A methionine on a surface loop, with a hydrophobic stretch of helix nearby and charged side chains around it, marked the site on the target, a putative ribose-5-phosphate isomerase B from the Patescibacteria group. The binder was a helical minibinder of 92 residues. All structures and outcomes here were computed, and none was measured in an experiment.

Target sequence: MIFIASDHRGYNLKEKVKLWLTEWGQEYEDMGNNRLDPEDDYPDFAALVAKSVKGQESERVEEKVLGVVICGSGVGIDIAANRFTGIRCGLGFSAEQIKKAREDDDINCLALAADFLDEETAKNIIKTFLGTEFSSEEKKERRIEKLDQLD

Starting binder sequence: NSERERNLLEVMLMLFDRMLTKGQIPGGNPDPLQRRLARILRRIRDPELLRRAVEAVRSFAERVKDVPDPEIRAQFERVATGLVEEAERVLQ

Predicted complex (target, then binder):
Amino acid sequence: MIFIASDHRGYNLKEKVKLWLTEWGQEYEDMGNNRLDPEDDYPDFAALVAKSVKGQESERVEEKVLGVVICGSGVGIDIAANRFTGIRCGLGFSAEQIKKAREDDDINCLALAADFLDEETAKNIIKTFLGTEFSSEEKKERRIEKLDQLD
Amino acid sequence: NSERERNLLEVMLMLFDRMLTKGQIPGGNPDPLQRRLARILRRIRDPELLRRAVEAVRSFAERVKDVPDPEIRAQFERVATGLVEEAERVLQ
């Protein structure tokens, strides 16, 4: 299950991502915005996605629950998502970088920079995000436990 | 488990608030939204959280009546009607 959202700057990319998710047979829920609204604020959408992921996480051990959040630079919405304990949001620059973020840090949320990513790059980043598993090495699990203990 | 249900209740409250303050359907379509919210309601098992969720549904249904735009009001009423029915089922 994928929860996706964006502010106004990420709106057009979000609508394209939804088409790709449908093409791939990936179930998703769009948490908004549902229109291009220059007055919207990215923290609202980060919160909706983060709480949705946390609300569904670990219902089924084999079922992956992930977030995708999009704004202009990707930085603001990435910061906002990471304010929620148990959310590990990574800002995606390339498929290779996101592969490592999944394998090493078990990111459960992906931030995208609508102003800086072309469509092909964004599509590859998301495909890699969905298709890469956490390595589950003991040292990496230990680091995540320490991350969850930070204030 | 209580923390997860608290997060689900908060998602429901945030979606209601956005609909009423922004005059829009999150995701653009009332039918998937109604199904999502009904699923949230069914996943809340804690009696206190369930009472809060049902009260939120009833409060939303009343506030929808005051939405001025008749087309938007009709969309919100579709969501509210389905949720009131689900709330009645869950309380049984």

In the starting model, the binder's first helix lay along the target helix running from Asp44 to Gln56 and reached that methionine, Met31. The following loop met target Asn33 and Asn34, and the second helix faced target Glu29. Each design was built on the best one so far, called the template.

Once Met12→Leu + Leu33→Met was introduced, the binder was predicted to be neither tighter nor weaker. These positions, in the first and second helices, had no steady contact with the target before or after the hydrophobic swaps. The starting design remained the template.

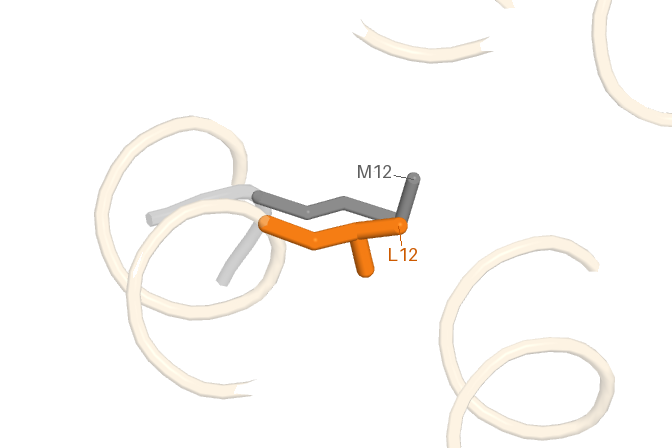
Met12→Leu, with the old side chain gray and the new one orange; target residues, blue in close-ups, were too distant to draw here. Each close-up shows one of several predicted models, with close polar atoms joined by dashes; the text follows the consensus of the predictions, so the two can differ.

Leu15→Asn + Arg36→Asn + Arg43→Trp: predicted binding deteriorated sharply versus the template. Leu15, in the binder's first helix, had rested against target Met31 and Leu48. In the second helix, Arg36 had paired with target Glu29 and hydrogen-bonded to the Asp30 backbone, while Arg43 had bonded to the target's Gly55 backbone and touched Gln56. The variant could not be placed reliably and was dropped. A polar amide on the hydrophobic patch was one plausible cause, but no replacement was tested alone.

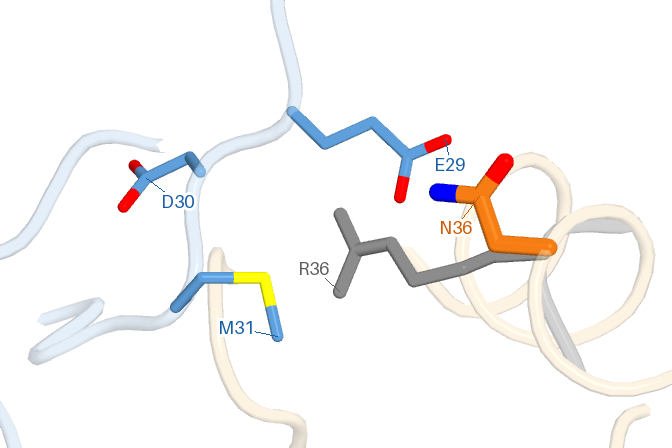
Arg36→Asn laid onto the template's pose, with target Glu29, Asp30 and Met31.

With Asn7→Phe + Ile25→Leu in place, the target was expected to be held more weakly. Binder Asn7, in the first helix, had only grazed target Lys51, Lys54 and Gly55, and the loop residue Ile25 had bonded to target Asn34 through its own backbone. No trustworthy binding arrangement emerged, so contacts could not explain the loss. Neither replacement was kept.

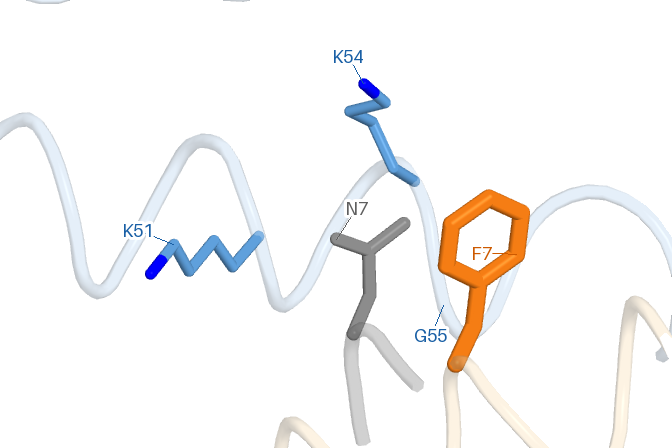
Asn7→Phe beside target Lys51, Lys54 and Gly55.

Pro32→Arg + Arg36→Phe left the design a much stronger predicted binder, and it became the template. Both positions lay in the second helix. Where proline had made no steady contact, Arg32 hydrogen-bonded to the backbone of target Tyr28 and took over the Glu29 salt bridge from Arg36. Phe36 gave up the bond to target Asp30 but settled against Phe3, Glu29 and Met31. The pair apparently added nonpolar packing while preserving the charge pairing, and the credit could not be divided between them.

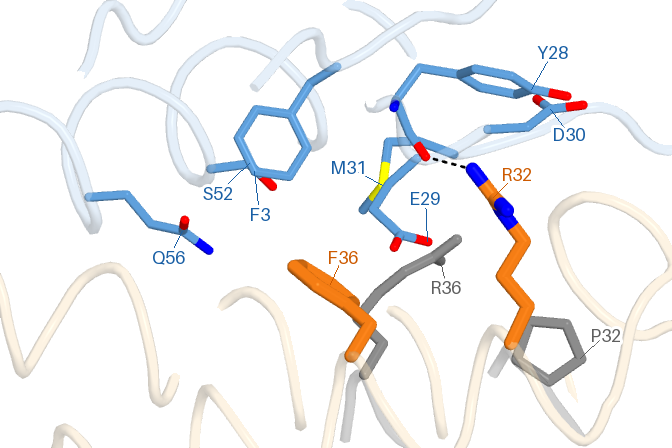
Pro32→Arg + Arg36→Phe among target residues including Phe3, Tyr28, Glu29 and Met31.

Where Leu8→Arg + Val11→Gln was made, modelled affinity fell steeply. In the first helix, Leu8 had covered target Gly55, and Val11 had fitted against target Lys51 and Ser52. The variant had no dependable position on the target and was discarded. Longer, polar side chains may have fitted poorly between the closely apposed helices, though this design could not show which replacement mattered.

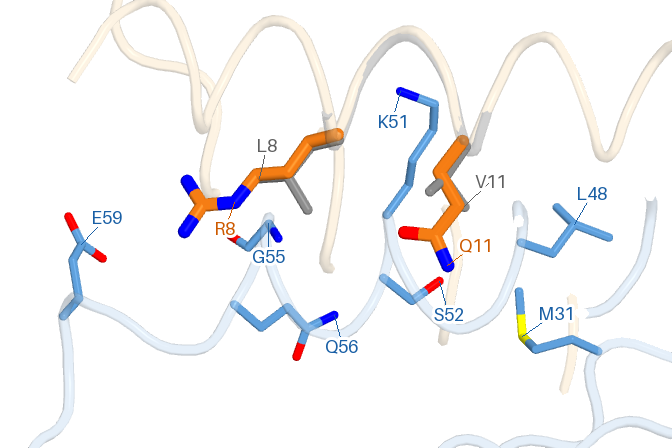
Leu8→Arg + Val11→Gln laid onto the template's pose, near target Leu48, Lys51, Ser52 and Gly55.

Once Leu15→Thr + Arg39→Ala was introduced, the binder became weaker in the prediction. The shorter Thr15 no longer reached target Met31 and only brushed Leu48, while Ala39, in the second helix, lost the arginine's salt bridge to target Glu29. Either loss could have accounted for the decline, and the template stood.

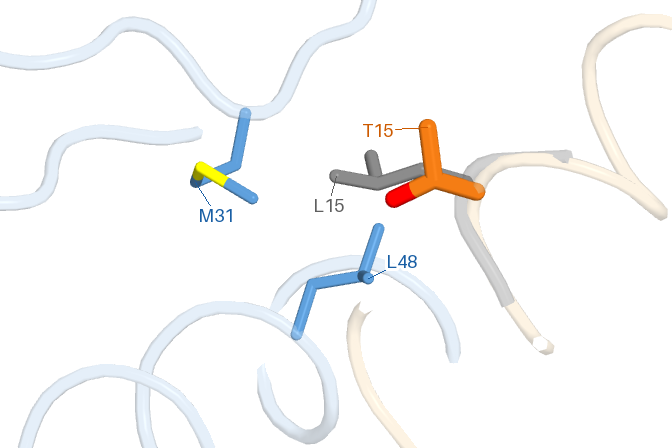
Leu15→Thr with target Met31 and Leu48.

Arg4→Phe: computed binding deteriorated versus the template. Near the start of the first helix, Arg4 had lain against target Gly55, whereas the ring leaned on Glu57. Binder Val11 also lost touch with target Ser52. An aromatic group probably suited this acidic edge less well than a flexible cation did, and Arg4 stayed.

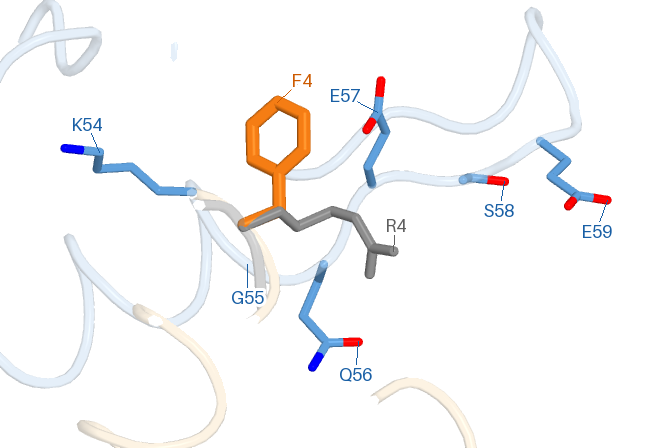
Arg4→Phe beside the target stretch from Lys54 to Glu59.

With Leu33→Met + Asp46→Gln in place, the target was predicted to be held about equally tightly. Neither binder position, one in the second helix and one in the loop after it, steadily engaged the target in either form. Elsewhere, binder Asn7 gained packing against target Lys54 and binder Glu10 lost its packing against target Lys51. The template was unchanged.

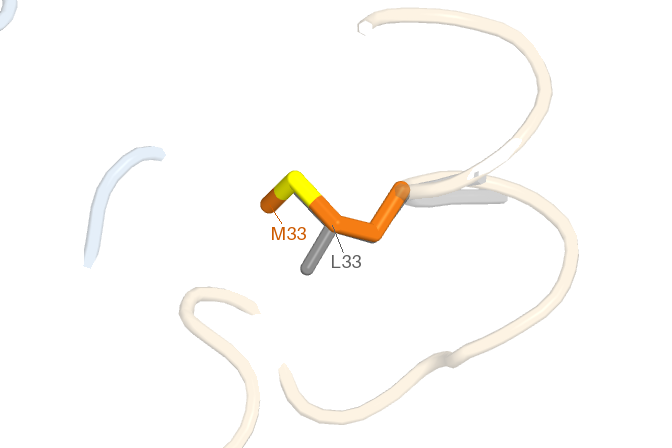
Leu33→Met, with no target residue near enough to draw.

Glu10→Asp left the design a stronger binder in the model and was carried forward. Both acids, projecting from the first helix, lay against target Lys51 and formed a salt bridge with it, so the contacts did not explain the gain. Aspartate, shorter by a methylene group, may have held the same pairing with less flexibility to give up.

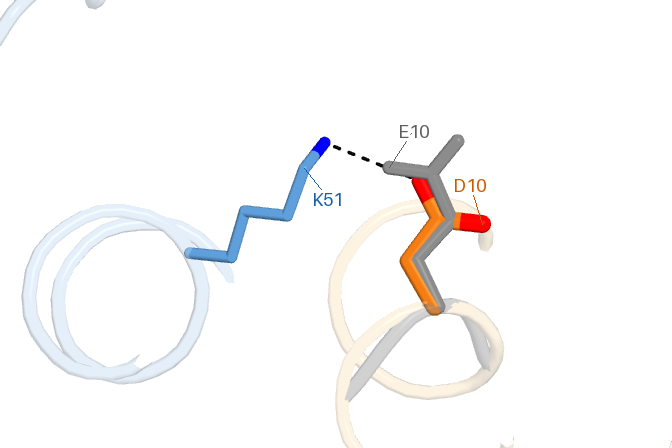
Glu10→Asp with target Lys51.

Where Leu8→Arg was made alone, predicted affinity was preserved. Leucine had touched target Gly55 and Gln56; arginine stayed against Gly55 and hydrogen-bonded to its backbone, but let go of Gln56. The template did not change. This tolerance pointed to Val11→Gln, alone or in combination, as the likely source of the earlier steep loss, although the template had since acquired Asp10.

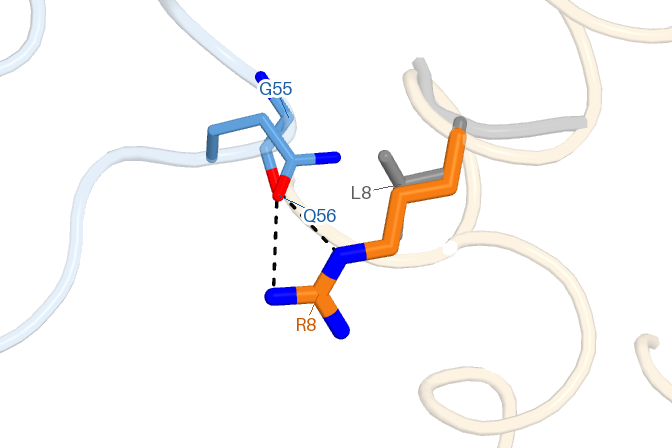
Leu8→Arg with target Gly55 and Gln56.

Once Ile25→Val was introduced, modelled binding became neither tighter nor weaker. This loop position bonded to target Asn34 through its main chain, which valine offered just as isoleucine had. Binder Arg43 picked up a contact with target Glu59, and binder Leu8 lost its contact with target Gln56. The replacement was not kept.

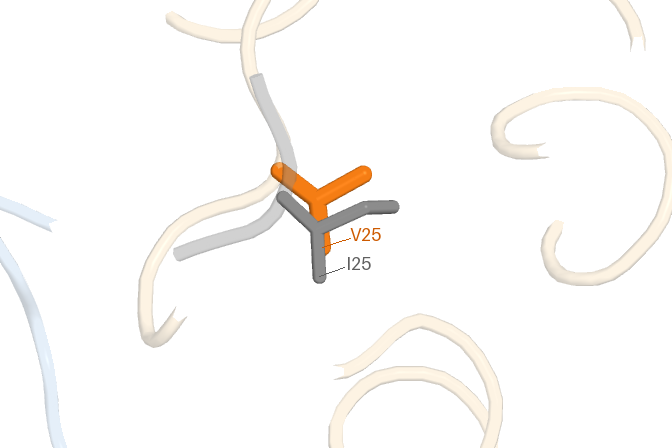
Ile25→Val, with no target residue close enough to appear.

Asn7→Tyr + Leu8→Arg + Leu33→Met: predicted binding improved over the template, and all three were carried forward. Tyr7 lost the asparagine's hydrogen bond to target Lys51 but still lay against Lys51 and Lys54, whose long aliphatic stems can support an aromatic ring. Arg8 again bonded to the target's Gly55 backbone, and position 33 stayed off the interface. Binder Pro26 gained contact with target Met31, while the binder lost Glu3's salt bridge to Lys54, Arg4's packing against Gly55 and Asp10's packing against Lys51. Because Arg8 and Met33 had appeared in neutral designs, Tyr7 seemed the likeliest contributor, but it was never isolated.

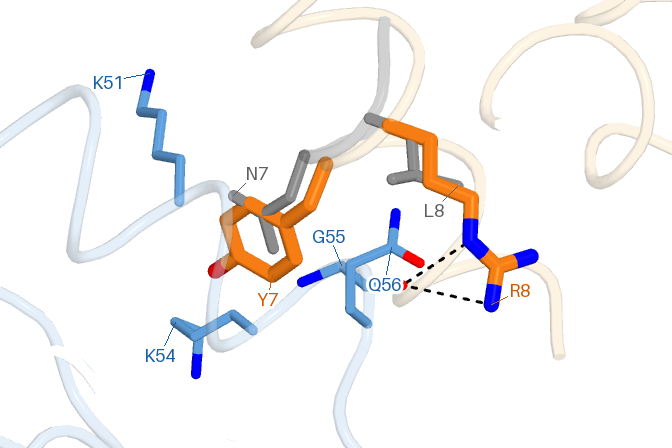
Asn7→Tyr + Leu8→Arg with target Lys51, Lys54, Gly55 and Gln56.

With Ile25→Val placed on this new template, the target was expected to be held about as tightly as before. The main-chain bond to target Asn34 persisted, again suggesting that the extra carbon of isoleucine mattered little. Ile25 remained.

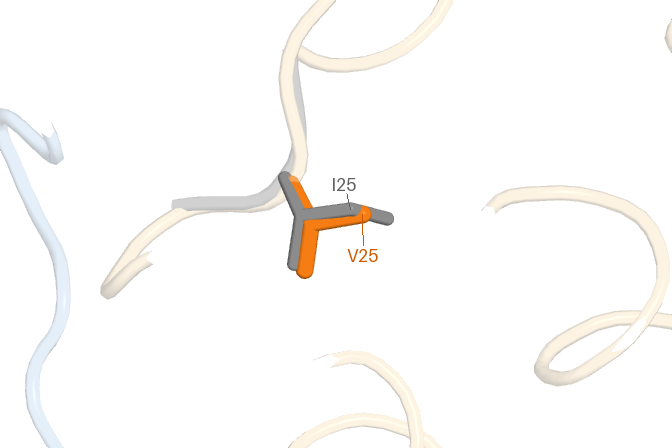
Ile25→Val, with no target residue within drawing range.

Ile25→Val + Arg51→Gln + Val84→Glu left the design an equally good predicted binder. Val25 retained the bond to target Asn34, and binder positions 51 and 84, in the third and fourth helices, had no lasting target contact before or after. Their changes in charge were probably too remote to matter, and the template was retained.

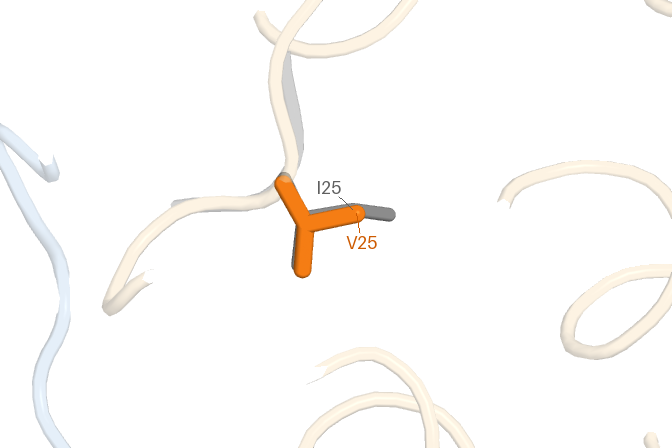
Ile25→Val in close-up, with no target residue near enough to show.

Where Ile25→Val + Ala56→Ser + Val79→Ile was made, computed affinity held level. Binder positions 56 and 79, also in the third and fourth helices, stayed clear of the interface, and the loop kept its bond to target Asn34. Binder Gln24 added a hydrogen bond to target Arg35 with no evident benefit. None of the three was adopted.

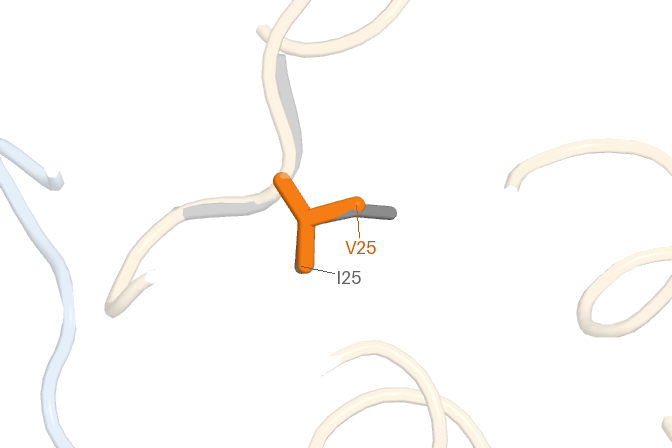
Ile25→Val, too far from any target residue for one to be drawn.

Once Pro47→Ser was introduced, the binder was predicted to be neither tighter nor weaker. Neither residue, at the start of the third helix, made steady contact with the target, and the template stayed as it was.

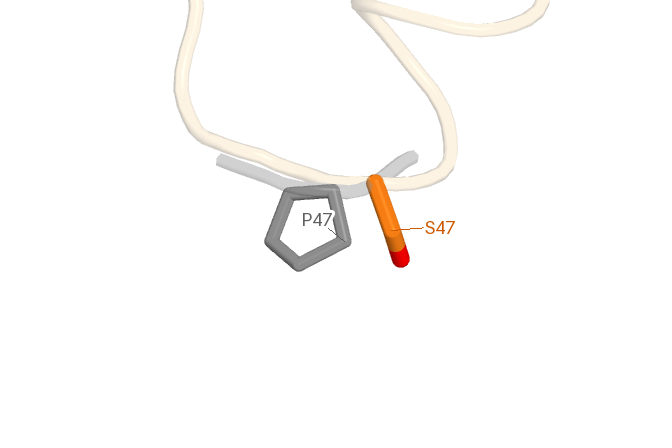
Pro47→Ser, with no target residue close enough to draw.

The best design overall carried Asn7→Tyr + Leu8→Arg + Glu10→Asp + Pro32→Arg + Leu33→Met + Arg36→Phe. Its interface was modelled with confidence, and it was predicted to bind far better than the starting design.

Final binder sequence: NSERERYRLDVMLMLFDRMLTKGQIPGGNPDRMQRFLARILRRIRDPELLRRAVEAVRSFAERVKDVPDPEIRAQFERVATGLVEEAERVLQ

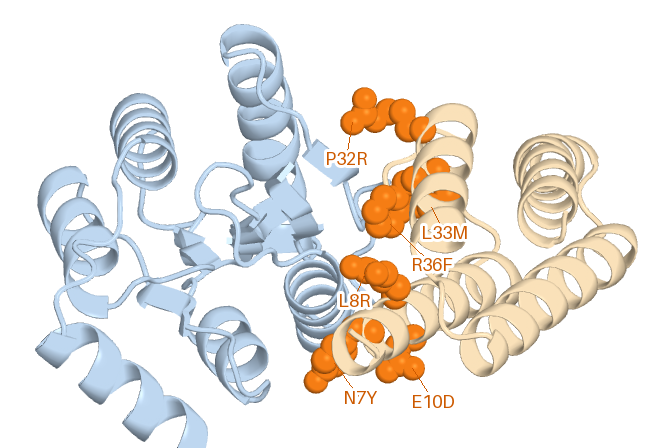
The whole final complex, with the target pale blue, the binder pale orange and side chains that differ from the start as orange spheres.

Taken together, the predictions favored a hydrophobic centre. Binder Val11 lay against target Lys51 and Ser52, Met14 against Ala47, Leu48 and Lys51, and Leu15 against Met31 and Leu48. Binder Pro26 and Phe36 also closed around target Met31, with the aromatic ring extending to Phe3. The largest gain came from that ring together with Arg32, which in the final model engaged target Tyr28 and no longer Glu29.

Around this centre, the favored designs matched the target's charges and exposed backbone. Binder position 10 did better with the shorter acid opposite target Lys51, and Tyr7 lay along target Lys51 and Lys54. Binder Arg18 and Arg39 ended up paired with target Asp44 and Glu27, while Arg4 and Arg8 bonded to the target backbone at Glu57 and Gly55, though leucine had served about as well at position 8. The binder loop held target Asn33 and Asn34 through Gln24 and the main chain of position 25, where isoleucine and valine were interchangeable.

The predictions argued against phenylalanine at binder position 4 and, on evidence from combined replacements only, against polar side chains at 11 and 15 or removal of the charge at 39. A ring at position 7 was no guarantee, since Phe7 with Leu25 fared worse. Replacements that stayed away from the interface offered no discernible predicted gain.